# Replacements in a nanobody modelled against a bacterial addiction module antitoxin

## The starting design

The starting design was a nanobody (VHH) placed against a bacterial addiction module antitoxin, possibly a single domain of that protein. All structures and effects on binding described here were computed rather than measured.

Target sequence: MEKYNIELTYSAEKALFQLSKEPIQKIMAAIQSLTENPYPVGCRKLSGEDGIYRIRVGTYRIIYSIHKKEILIKILKVGHRKEIYR

Starting nanobody sequence: EVQLQASGGGLVQAGGSLRLSCAASGRTSGLFMMAWFRQAPGKEREFVTAIQLITGDTSYTDSVKGRFTISRDNAKNTVYLEMNSLKPEDTAVYYCATRKYLTSGSPSDPSIYDYWGQGTQVTVSS

Residues are numbered sequentially along each chain, without an antibody numbering scheme.

CDR3 lay along a target strand. Its Y101 rested against target N5, E7 and L72, while L102 made a backbone-to-backbone hydrogen bond with target I6 and contacted I6, I31 and Q32. The backbone hydrogen bond of binder T103 went to target Q32. In CDR1, F32 met target L8 and M28, and G30 formed a backbone hydrogen bond to target E13.

CDR2 faced the target's helices, with I54 against L16, F17 and M28, T55 against Q25 and M28, and D57 hydrogen-bonded to Q25. Framework residue N74 also touched target F17.

Each mutant was made from, and compared with, the best design at that point, called the working design. Replacement positions always refer to the nanobody.

## F to I at position 32

In CDR1, F32 had rested against target L8 and M28. The mutant carrying isoleucine was superior by the score and became the working design.

I32 kept only the contact with L8, but its neighbours shifted: binder I54 reached target L8, Y101 reached I6, and L102 gained M28 while leaving Q32. The smaller hydrophobic side chain may have let them settle closer in this particular background.

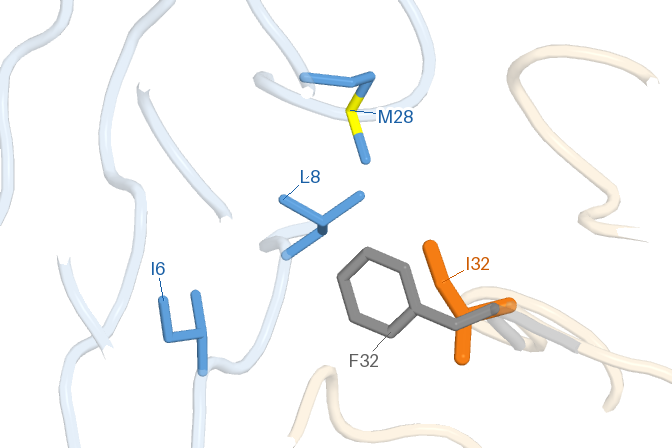
F to I at position 32, with the old side chain in gray, the new one in orange and target I6, L8 and M28 in blue. These views use one predicted model apiece and draw its polar contacts as dashes; the text follows the consensus of the predictions, so the two can differ.

## Q to N at position 52

Q52, in CDR2, had only grazed target M28. Shortening it to asparagine was predicted to be tolerated, without a clear gain, so glutamine stayed.

N52 made no lasting contact with the target. Elsewhere, binder L102 regained target Q32 and T103 hydrogen-bonded to N5. The shorter amide apparently served about as well as the longer one.

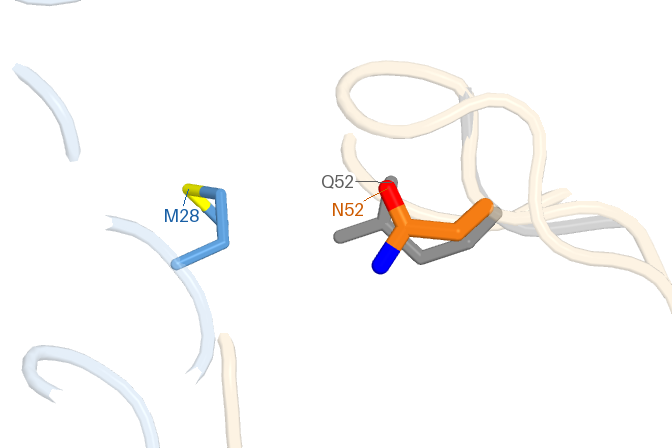
Q to N at position 52, shown with target M28.

## G to R at position 30

G30, in CDR1, had engaged target E13 through a backbone hydrogen bond. With arginine in its place the score was essentially level, and the working design was unchanged.

R30 preserved that bond and lay against target T9, Y10 and E13, while binder T103 gained a hydrogen bond to N5. The added contact may have been offset by the cost of ordering a long, flexible side chain.

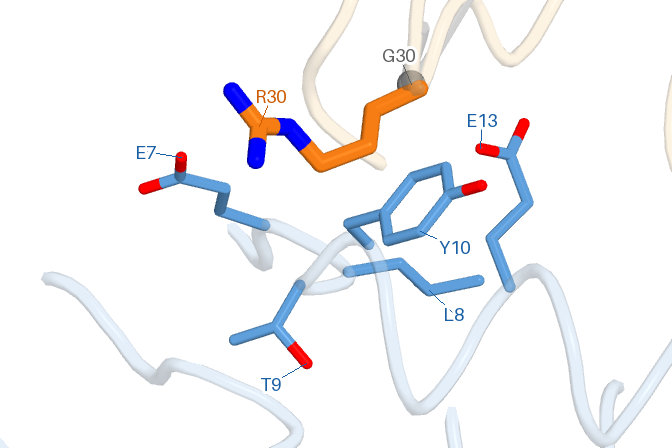
G to R at position 30, shown with target E7, L8, T9, Y10 and E13.

## S to L at position 29 and Y to F at position 101

S29 of CDR1 had brushed target E13, and Y101 of CDR3 had lain across N5, I6, E7 and L72. Together, the replacements were predicted to impair binding and were discarded.

L29 contacted target Y10, and F101 kept the other strand contacts but lost L72. The tyrosine hydroxyl may have helped span this surface, although either replacement could have caused the decline.

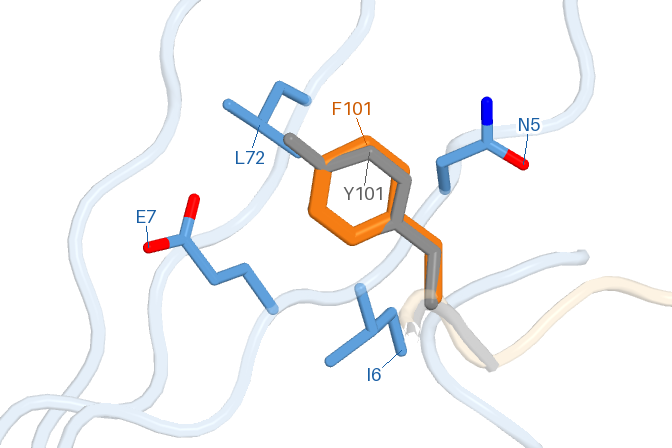
Y to F at position 101, shown with target N5, I6, E7 and L72.

## S to A at position 104 and G to L at position 105

Both positions lay in CDR3, where S104 had made glancing contact with target K3, Q32, T35 and E36, and G105 had no consistent partner. The pair was predicted to be advantageous, and both replacements entered the working design.

A104 settled against target K3, while L105 stayed off the target. Alanine may have fitted the site better, or leucine may have stiffened the loop by displacing a flexible glycine. Their contributions were not separated.

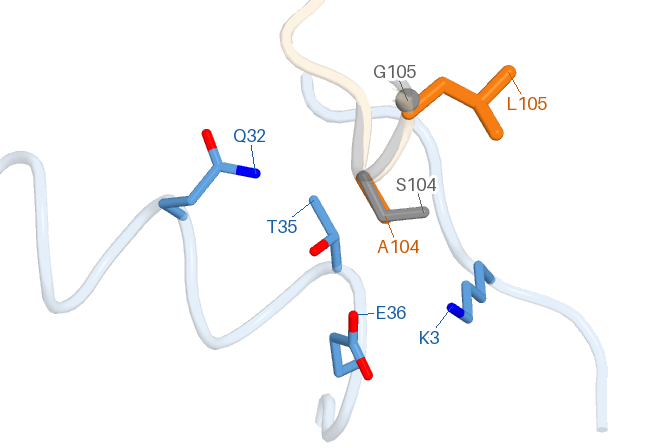
S to A at position 104 and G to L at position 105, shown with target K3, Q32, T35 and E36.

## D to N at position 114

D114, late in CDR3, had not engaged the target. Removing its charge was predicted to be neutral, and aspartate was retained.

N114 likewise found no partner, consistent with a position that contributed little to the interface.

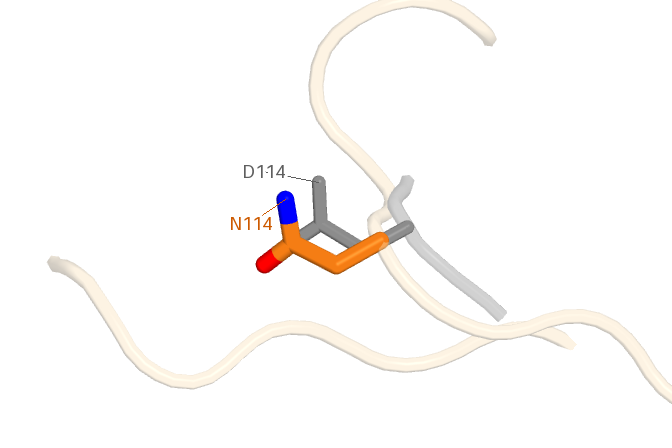
D to N at position 114, with no target residue near enough to be drawn.

## A to D at position 104

A104 had rested against target K3. Aspartate at this CDR3 position was predicted to be severely damaging and was rejected.

D104 kept that contact and formed a salt bridge with K3, but it also approached the negatively charged target E36. Binder I32 picked up contact with target L8. Repulsion from E36, together with the cost of stripping water from a carboxylate, probably outweighed the salt bridge.

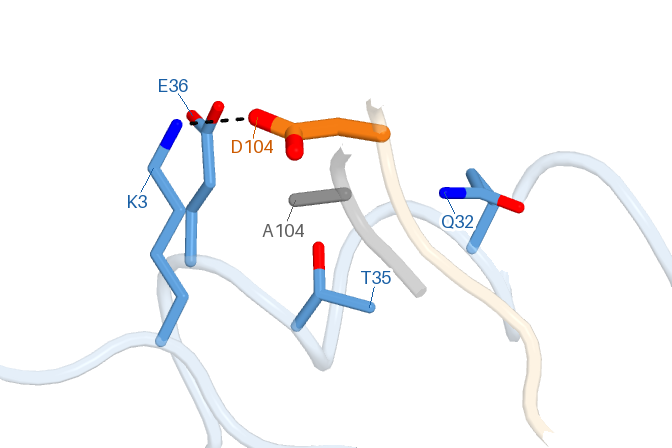
A to D at position 104, shown with target K3, Q32, T35 and E36.

## R to A at position 99

R99, at the start of CDR3, had made only marginal contact with target N5. Truncating it to alanine was predicted to improve binding greatly, and this mutant became the working design.

A99 did not reach the target. Binder I32 and T55 gained contact with target L8 and Q25, respectively, while Y101 lost I6 and L102 lost M28. These exchanges did not explain so large a gain. Removing a bulky, charged side chain may have let CDR3 adopt its bound shape more easily.

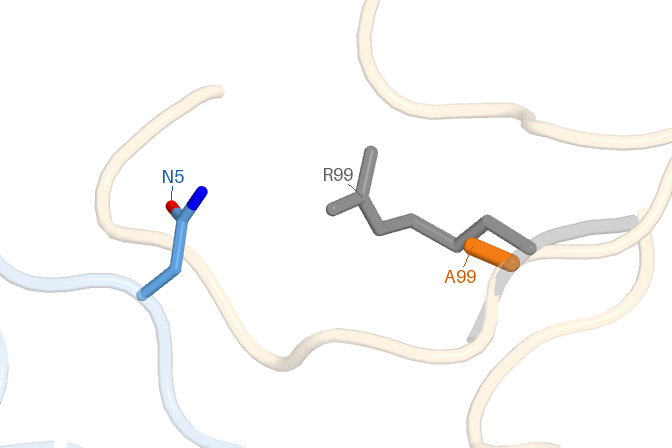
R to A at position 99, shown with target N5.

## Q to Y at position 52

Q52 still sat at the fringe of target M28. The tyrosine mutant was inferior by the score and was set aside.

Despite its size, Y52 established no stable target contact, and binder T55 lost a backbone hydrogen bond to target Q25. The ring may have disturbed CDR2 where the smaller asparagine had been accommodated.

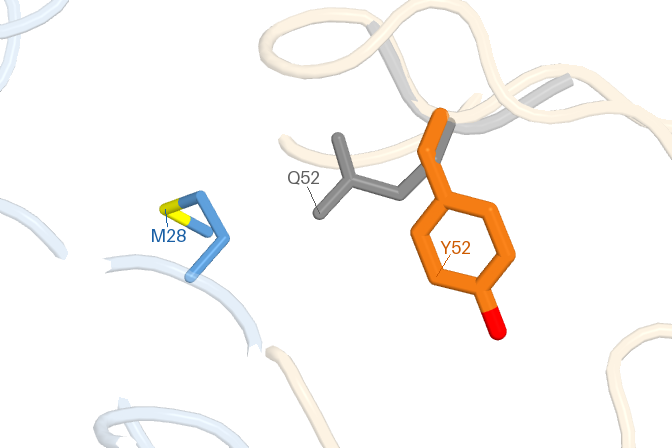
Q to Y at position 52, shown with target M28.

## I to F at position 32

I32 had contacted target L8, and this replacement restored the original CDR1 residue. The score scarcely moved, so isoleucine remained.

F32 spread across target I6, E7, L8 and M28, but binder I54 lost L8 and F17. The two positions seemed to compete for the same hydrophobic surface. Isoleucine's earlier advantage did not recur, suggesting that it depended on the surrounding sequence.

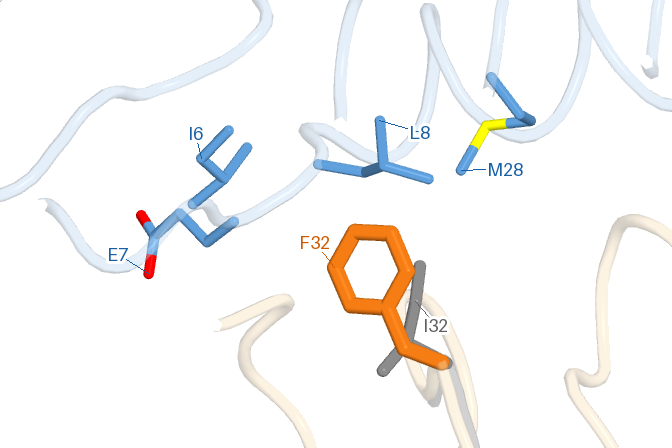
I to F at position 32, shown with target I6, E7, L8 and M28.

## Q to V at position 52

Valine was next placed at this CDR2 position, where glutamine had skimmed target M28. The replacement was predicted to impair binding severely and was not kept.

V52 made no persistent target contact. Binder I54 lost target L8, and L102 gained M28, changes too modest to account for the drop. With asparagine tolerated and both tyrosine and valine unfavorable, a polar amide here may have supported the shape of CDR2.

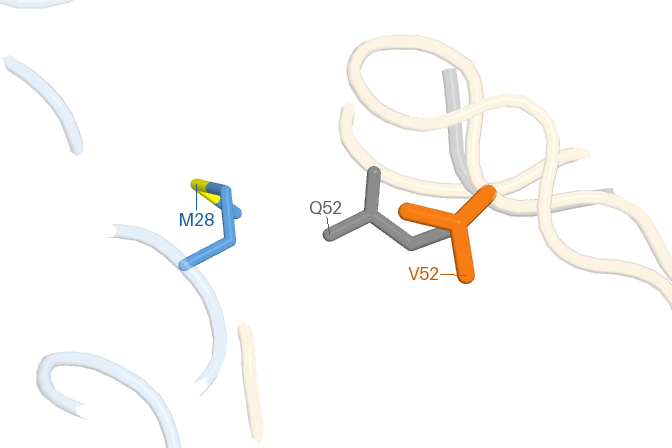
Q to V at position 52, shown with target M28.

## L to E at position 102

L102 of CDR3 had paired its backbone with target I6 and set its side chain against I6, I31 and Q32. Glutamate was predicted to be highly damaging, and leucine was retained.

The mutant could not be placed reliably on the target, so no new contacts could be assigned. A charge was probably ill suited to this largely hydrophobic site between strand and helix.

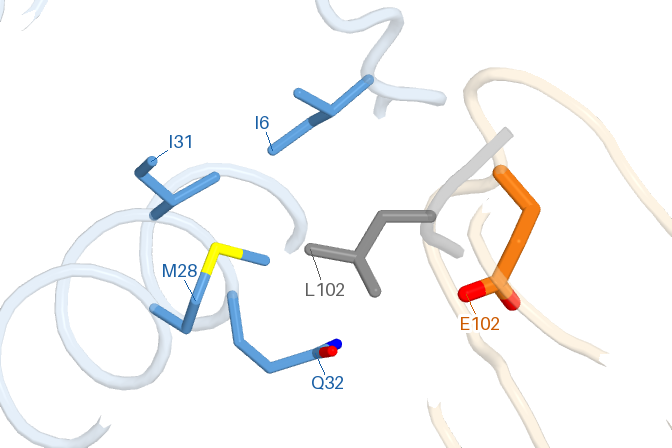
L to E at position 102, with the mutant overlaid on the earlier design's pose beside target I6, M28, I31 and Q32.

## G to Y at position 30 and T to K at position 103

G30 of CDR1 and T103 of CDR3 had made backbone hydrogen bonds to target E13 and Q32, respectively. By the score, the double mutant was far inferior, and it was dropped.

Both bonds survived, with Y30 also meeting target T9 and Y10, K103 meeting N5, and binder S29 meeting Y10. However, binder I32 and I54 both left target L8. Peripheral contacts may have come at the expense of central hydrophobic packing, though neither replacement was tested alone.

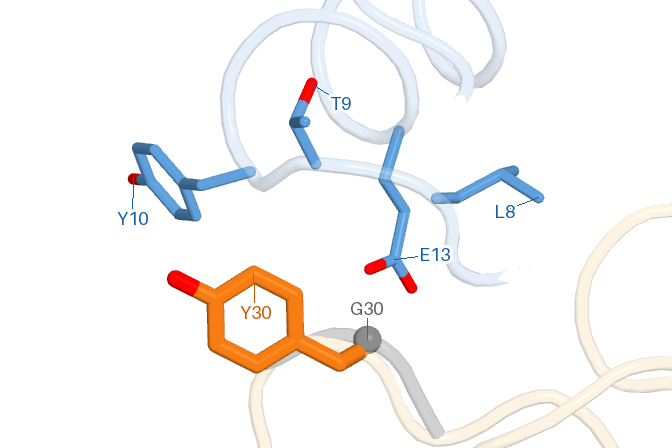
G to Y at position 30, shown with target L8, T9, Y10 and E13.

## L to F at position 102

Here L102, seated against target I6, I31 and Q32, gave way to a larger hydrophobic residue. This was predicted to impair binding, and the working design stood.

F102 kept the backbone bond to target I6 and contacted I6, L8, M28 and I31. Binder I54 exchanged target L8 for I24, and T55 lost its backbone bond to Q25. The ring probably crowded CDR2, so the site seemed to select for size as well as hydrophobicity.

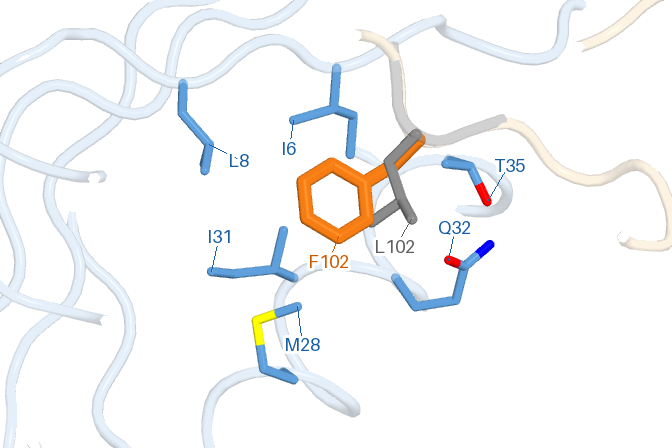
L to F at position 102, shown with target I6, L8, M28, I31, Q32 and T35.

## G to R at position 30 and A to P at position 104

G30 had hydrogen-bonded through the backbone to target E13, and A104 had touched K3. The combination was predicted to be damaging and was not carried forward.

R30 lost the E13 bond, formed a salt bridge with target E7 and contacted L8, T9 and Y10. P104 met target K3 and T35. Because arginine alone had been neutral earlier, a proline constraint on CDR3 was a plausible cause, but the background and the arginine's contacts both differed here.

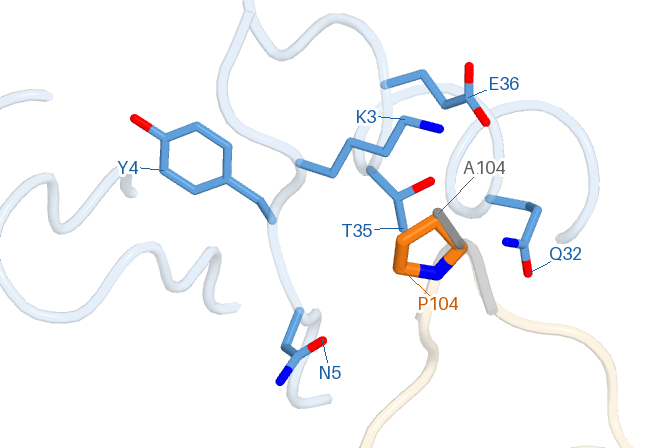
A to P at position 104, shown with target K3, Y4, N5, Q32, T35 and E36.

## S to R at position 29 and I to L at position 54

S29 of CDR1 had lightly touched target Y10 and E13, while I54 of CDR2 had spanned L8, L16, F17 and M28. This mutant was inferior by the score, and neither replacement was adopted.

R29 lay against target Y10. L54 held F17 and M28 but lost L8 and L16, and binder T55 lost its backbone bond to target Q25. Isoleucine's branching may have suited the hydrophobic patch better, although a contribution from R29 could not be excluded.

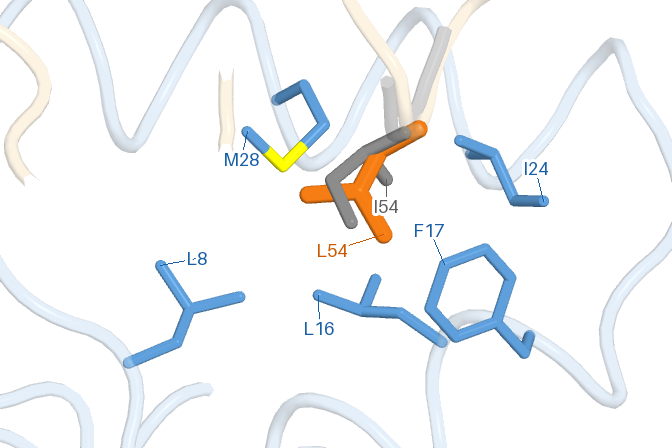
I to L at position 54, shown with target L8, L16, F17, I24 and M28.

## The final design

The best design overall carried F to I at position 32, R to A at position 99, S to A at position 104 and G to L at position 105. It was far superior to the start by the score, and its interface was modelled with confidence.

Final nanobody sequence: EVQLQASGGGLVQAGGSLRLSCAASGRTSGLIMMAWFRQAPGKEREFVTAIQLITGDTSYTDSVKGRFTISRDNAKNTVYLEMNSLKPEDTAVYYCATAKYLTALSPSDPSIYDYWGQGTQVTVSS

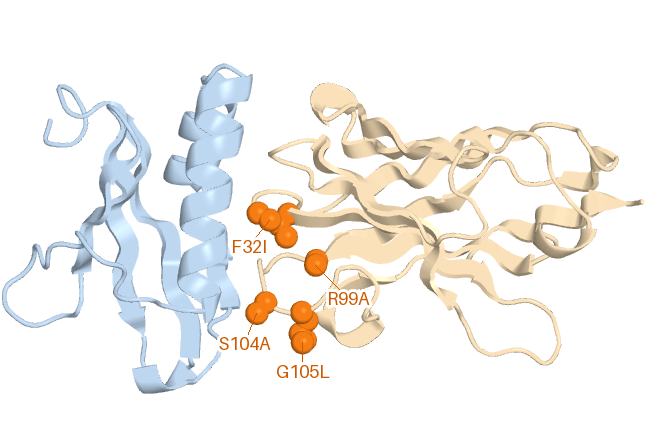
The final complex, with the target in pale blue, the nanobody in pale orange and side chains that differ from the start as orange spheres.

## What the predictions favored for this target

The predictions favored well-fitted aliphatic side chains at the centre of the interface. Binder L102 lay against target I6, I31 and Q32 and paired with the I6 backbone, while I54 covered L8, L16, F17 and M28. Binder position 32 needed to meet L8, and in the later background isoleucine and phenylalanine served about equally.

Around this centre, the favored design kept binder Y101 against target N5, E7 and L72, and N74 against F17. Hydrogen bonds ran from binder G30 to target E13, from T55 and D57 to Q25, and from T103 to Q32. Away from the main contacts, the predictions preferred alanine to arginine at binder position 99, an amide at 52, and A104 together with L105.

They disfavored glutamate or phenylalanine at binder position 102, aspartate at 104 near target E36, and tyrosine or valine at 52. Larger residues at binder positions 29 and 30 added contacts around target Y10, but no mutant carrying them was predicted to improve binding.